# Side-chain swaps in a minibinder for a bacterial 3-mercaptopyruvate sulfurtransferase

Target sequence: MSQLFVSPARLQEHLDDPSVVIIDGSWYLPTQNRDPDAEFLAGHIPGALRFDIDTVKDTSSSLPHMLPSPEVFAKTVGDMGIDENTIIVVYDGAGLFSAPRVRWTFQVFGARSVSILEGGFPAWKAEGRPVETGPERKREPKIFKPSFNTAAVADVSAVQEALRTHAAQVVDARPAERFRGEAPEPRPGLRSGHIPGSLNLPFGRIVENGKLKDKAGIEQALKEAGIDPEKPVITTCGSGVSAAIVGVALEAAGHPMKAIYDGAWAEWGAREDLPLGTGPAKKN

Starting 66-residue binder: MAKTREEIIKEFYDIYEKYHEDDPEFDKKIKEVGSDTYSDSQIQMAIRILKRNGKKGLEILKAFFQ

The site on the sulfurtransferase combined acidic loops (Asp35, Asp52, Glu136), basic residues (Arg50, Lys138) and a short helix bearing Asp37, Ala38 and Leu41. The binder approached it mainly through its third helix.

All structures and changes in binding were computed, and none was checked by experiment. Each candidate carried several swaps in the binder and was compared with the running best, initially the starting design.

## Aspartate in place of Tyr38, histidine in place of Ser41, methionine in place of Ile60

Ser41, in helix 3, hydrogen-bonded to the target's Glu136; Tyr38 grazed its Lys138, and Ile60 its Ala38 and Leu41. These swaps were expected to reduce affinity. His41 kept the bond and reached the target's Arg50 and Met80, while Met60 met Ala38. However, the binder's Asp36 and Ser39 lost Lys138, which may have outweighed the gains.

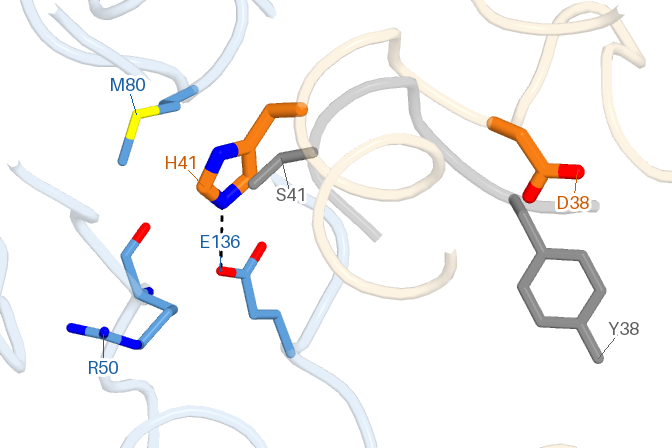
Histidine in place of Ser41 and aspartate in place of Tyr38, with old side chains gray, new ones orange, and target Arg50, Met80 and Glu136 blue. Only one of the repeated predictions is pictured each time, with dashes for its possible hydrogen bonds; only those that persist from model to model count as bonds in the text.

## Phenylalanine in place of Met1, leucine in place of Tyr38, arginine in place of Asn53

Asn53 hydrogen-bonded to the target's Asp35, while the two loop residues only brushed the target. Predicted affinity fell. Arg53 formed a salt bridge with Asp35, and the binder's Phe64 changed partners, but the contacts offered no clear explanation.

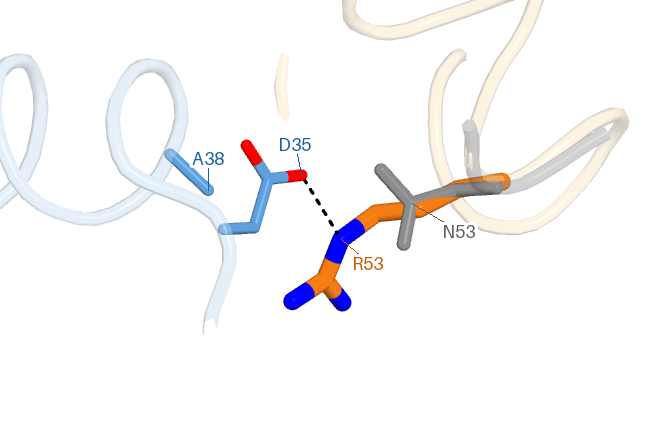
Arginine in place of Asn53, beside target Asp35 and Ala38.

## Glutamine in place of Ala2, glutamate in place of Arg48, glutamine in place of Phe64

Arg48, in helix 3, formed salt bridges with the target's Asp37 and Asp52. Phe64, in helix 4, rested on target Leu41 and Pro135, and Ala2 on Lys75. A large reduction in affinity was expected, and no reliable pose emerged. Glutamate would probably repel both aspartates, and glutamine would cover the greasy patch poorly.

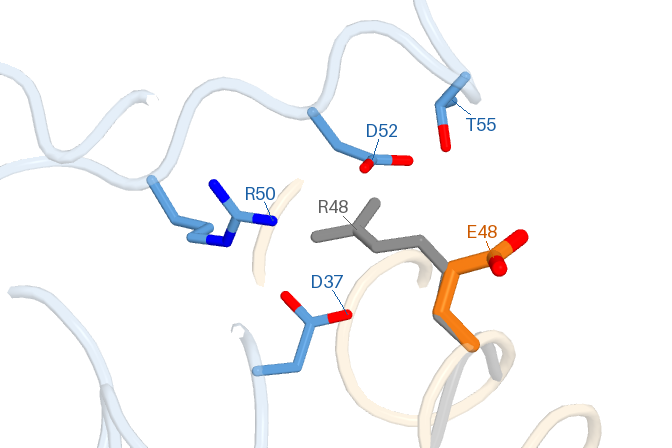
Glutamate in place of Arg48, overlaid near target Asp37, Arg50 and Asp52.

## Arginine in place of Gln42, methionine in place of Phe64

Gln42 hydrogen-bonded to the backbone of target Glu136, and Phe64 covered target Leu41 and Pro135. The pair was expected to reduce affinity. Arg42 touched Pro135 but lacked the bond, Met64 kept only Leu41, and two binder contacts with target Lys138 vanished. A looser hold on that loop was the likely cost.

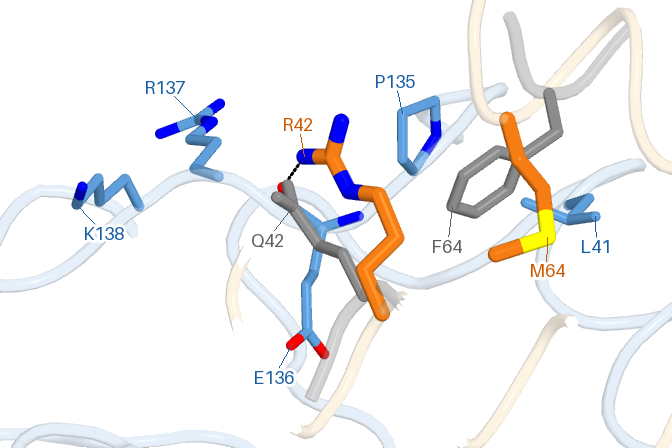
Arginine in place of Gln42 and methionine in place of Phe64, near target Leu41, Pro135 and Glu136.

## Leucine in place of Ser41, lysine in place of Gln44, valine in place of Ile60

Ser41 bonded to the target's Glu136, Gln44 had no lasting partner, and Ile60 made only glancing contacts. Modelled affinity dropped sharply. Leu41 settled against target Met80 and Val60 against target Ala38, while Lys44 stayed free. Leucine's side chain cannot hydrogen-bond, which may explain part of the drop.

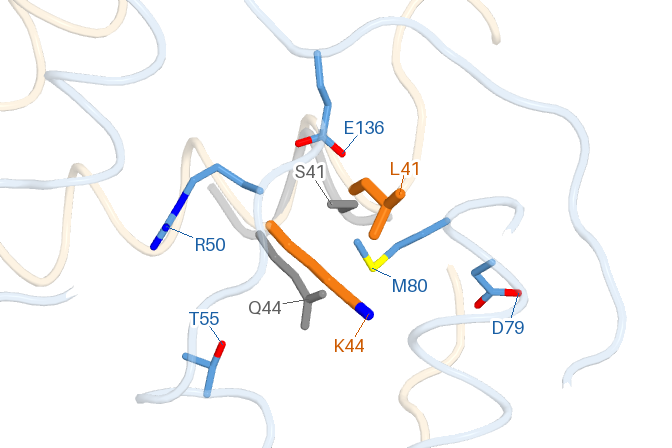
Leucine in place of Ser41 and lysine in place of Gln44, near target Arg50, Met80 and Glu136.

## Tyrosine in place of Arg48, methionine in place of Phe64

Arg48 paired with the target's Asp37 and Asp52, and Phe64 lay on its Leu41 and Pro135. This candidate was expected to reduce affinity greatly and could not be placed with confidence. Met64 had previously allowed a pose, so suspicion fell on uncharged Tyr48.

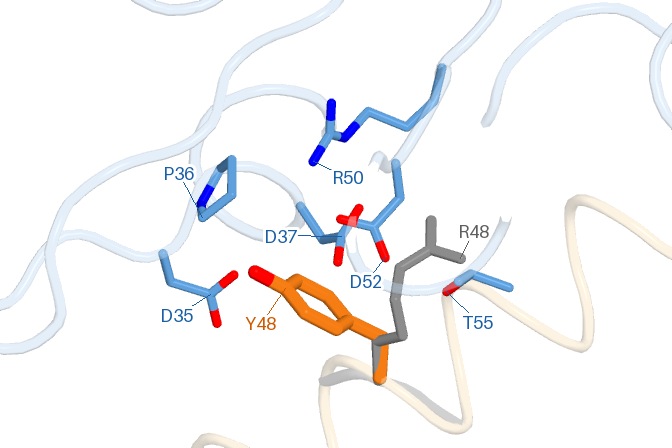
Tyrosine in place of Arg48, overlaid near target Asp37 and Asp52.

## Alanine in place of Tyr38, glutamate in place of Met45

Met45, in helix 3, nestled against the target's Asp37, Phe40, Leu41 and Arg50; Tyr38 skimmed its Lys138. The prediction was much weaker binding, with no dependable pose. Glutamate probably suffered from burying a charge beside Asp37, despite the nearby Arg50.

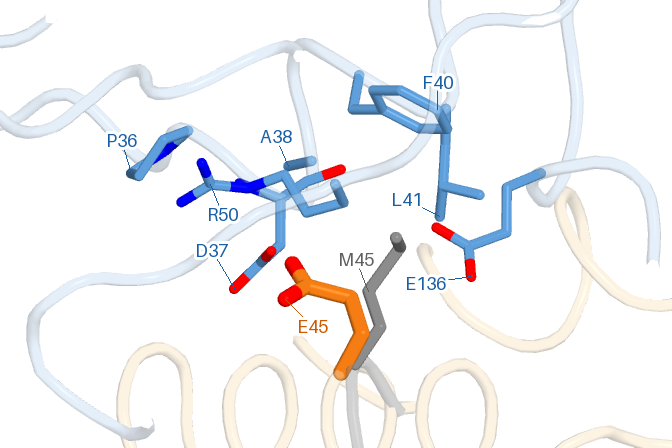
Glutamate in place of Met45, overlaid near target Asp37, Phe40, Leu41 and Arg50.

## Alanine in place of Ile30, valine in place of Met45, tyrosine in place of Phe64

Met45 and Phe64 both touched the target's Leu41, while Ile30, in helix 2, had no steady partner. The trio was expected to enhance affinity and became the running best.

Val45 kept target Asp37, Leu41 and Arg50 but not Phe40. Tyr64 lay against target Leu41, Ala42 and Thr133. The binder's Phe65 gained Leu41 and Pro135, and its Ile49 gained Ala38. The smaller valine may have let neighbouring residues settle closer, though no swap was tested alone.

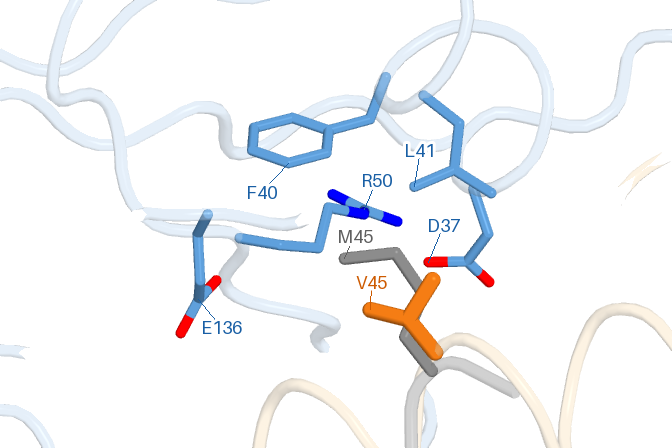
Valine in place of Met45, among target Asp37, Phe40, Leu41 and Arg50.

## Valine in place of Arg48, isoleucine in place of Arg52

In the running best, Arg48 bridged the target's Asp37 and Asp52 and hydrogen-bonded to its Thr55; Arg52 bridged its Asp35 and Asp37. The swaps were expected to reduce affinity severely. The binder adopted a different pose, with both new residues against target His14 and Ile87. Without those charges, the acidic patch apparently no longer held it.

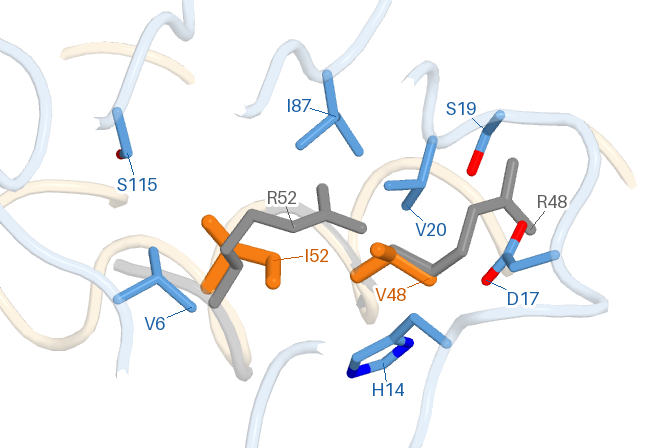
Valine in place of Arg48 and isoleucine in place of Arg52, with the binders superimposed near target Val6, His14 and Ile87.

## Tyrosine in place of Ala2, isoleucine in place of Arg48, glutamine in place of Arg52

Both arginines engaged the target's aspartates, and Ala2 grazed its Val72. Computed affinity fell steeply, and the pose was uncertain. Glutamine can hydrogen-bond, but neither it nor isoleucine supplies the charge this patch seemed to need.

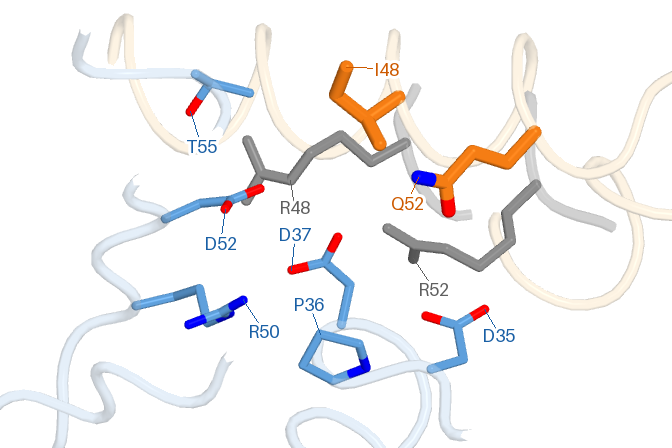
Isoleucine in place of Arg48 and glutamine in place of Arg52, near target Asp35, Asp37 and Asp52.

## Arginine in place of Ile49, glutamine in place of Asn53

Ile49, in helix 3, leaned on the target's Asp37, Ala38 and Leu41, and Asn53 bonded to its Asp35. A large loss of affinity was expected, with no trustworthy pose. Arginine may have been too long and polar for this close-packed spot, although the glutamine could also have contributed.

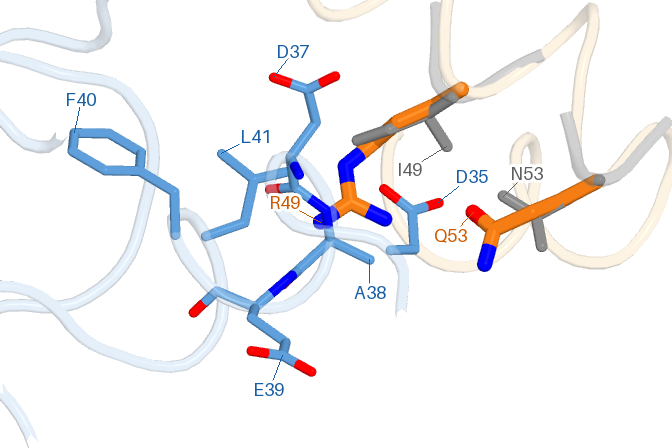
Arginine in place of Ile49 and glutamine in place of Asn53, overlaid near target Asp35, Asp37, Ala38 and Leu41.

## Arginine in place of His20, valine in place of Ile49

His20 sat in a loop without steady target contact, while Ile49 touched target Asp37, Ala38 and Leu41. Expected to enhance affinity, this candidate became the running best. Arg20 found no partner and Val49 kept only Asp37, so the contacts did not explain the gain.

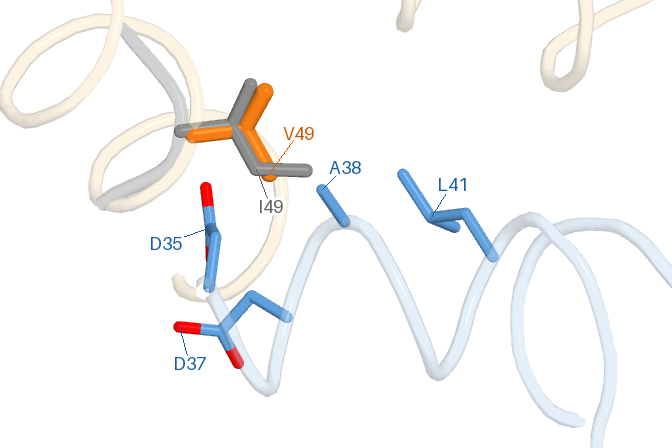
Valine in place of Ile49, near target Asp37, Ala38 and Leu41.

## Arginine in place of Tyr38, glutamine in place of Arg48, alanine in place of Arg52

Tyr38 brushed the target's Lys138, and the arginines paired with its Asp35, Asp37 and Asp52. The set was expected to reduce affinity drastically and yielded no credible pose. Lost salt bridges were again the likely cause, and an arginine added elsewhere did not compensate.

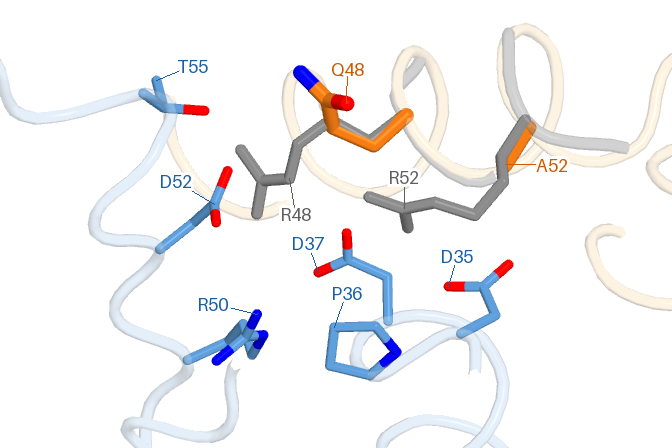
Glutamine in place of Arg48 and alanine in place of Arg52, overlaid near target Asp35, Asp37 and Asp52.

## Glutamate in place of Asp14, glutamate in place of Asp27, threonine in place of Ser39

Only Ser39 had a steady partner, the target's Lys138; the aspartates lay in helices 1 and 2. Affinity was expected to stay about the same, and the running best was kept. Thr39 retained the contact and both glutamates stayed free, as suited such conservative swaps.

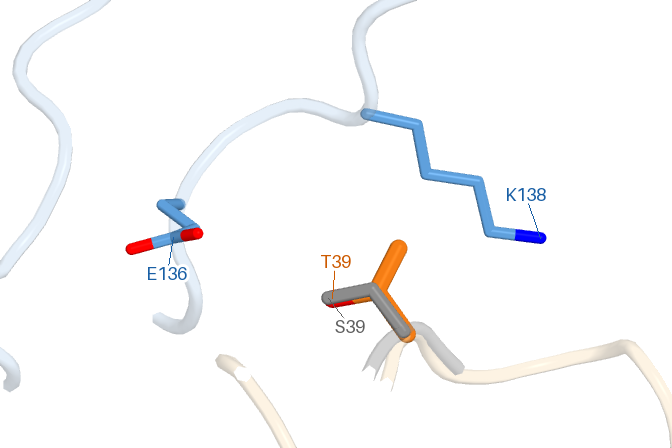
Threonine in place of Ser39, beside target Glu136 and Lys138.

## Glutamate in place of Asp14, methionine in place of Val45, phenylalanine in place of Tyr64

Val45 touched the target's Asp37, Leu41 and Arg50, Tyr64 its Leu41, Ala42 and Thr133, and Asp14 nothing steadily. Restoring the two original residues was expected to reduce affinity. Met45 regained target Phe40, Phe64 traded Thr133 for Gly134, and the binder's Gln42 lost target Pro135. Glu14 had appeared harmless before, so Val45, Tyr64 or both probably mattered.

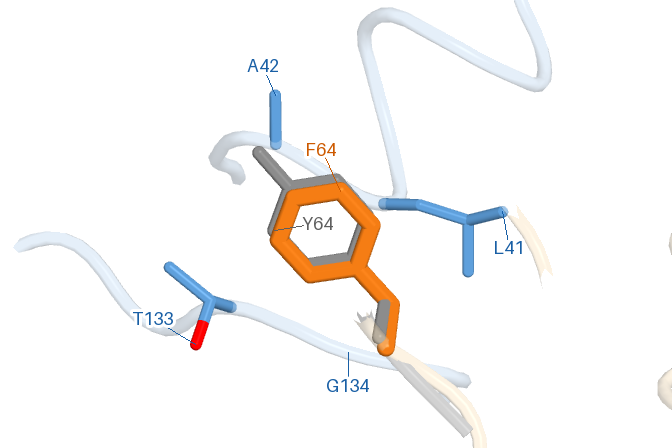
Phenylalanine in place of Tyr64, near target Leu41, Ala42, Thr133 and Gly134.

## Glutamate in place of Asp14, asparagine in place of Glu17, lysine in place of Ala63

None of these residues, in helices 1 and 4, steadily touched the target. Predicted affinity was essentially unchanged, and the running best stood. The replacements also found no partners, which probably explained their small effect.

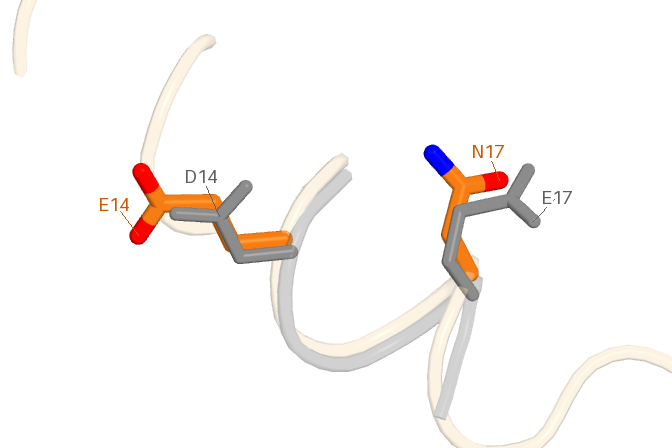
Glutamate in place of Asp14 and asparagine in place of Glu17, with no target residue close enough to draw.

## The overall best and what this target wants

The overall best carried Arg20, Ala30, Val45, Val49 and Tyr64. Its interface was confidently modelled, and it was expected to bind more tightly than the start.

Final sequence: MAKTREEIIKEFYDIYEKYREDDPEFDKKAKEVGSDTYSDSQIQVAIRVLKRNGKKGLEILKAYFQ

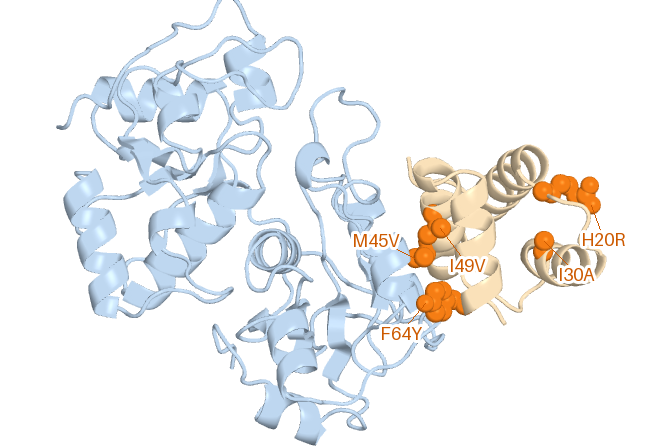
The final complex, with the target pale blue, the binder pale orange and the changed side chains as orange spheres.

Above all, the predictions favored keeping the binder's Arg48 and Arg52 against the target's Asp35, Asp37 and Asp52. Every candidate lacking Arg48 fared far worse, though Arg52 was never replaced without it.

Around the target's Asp37 and Leu41, they favored compact nonpolar side chains at binder positions 45 and 49, with tyrosine at 64 and Phe65 alongside. They also favored keeping the binder's Ser41 and Gln42 bonded to target Glu136, its Asn53 bonded to target Asp35, and its loop at 36–39 against target Lys138.

The swaps to avoid, each judged only in combination, were charges at 45 or 49, nonaromatic residues at 64, and bulkier residues at 41, 42 or 53. Extra contacts alone did not reliably improve predicted affinity.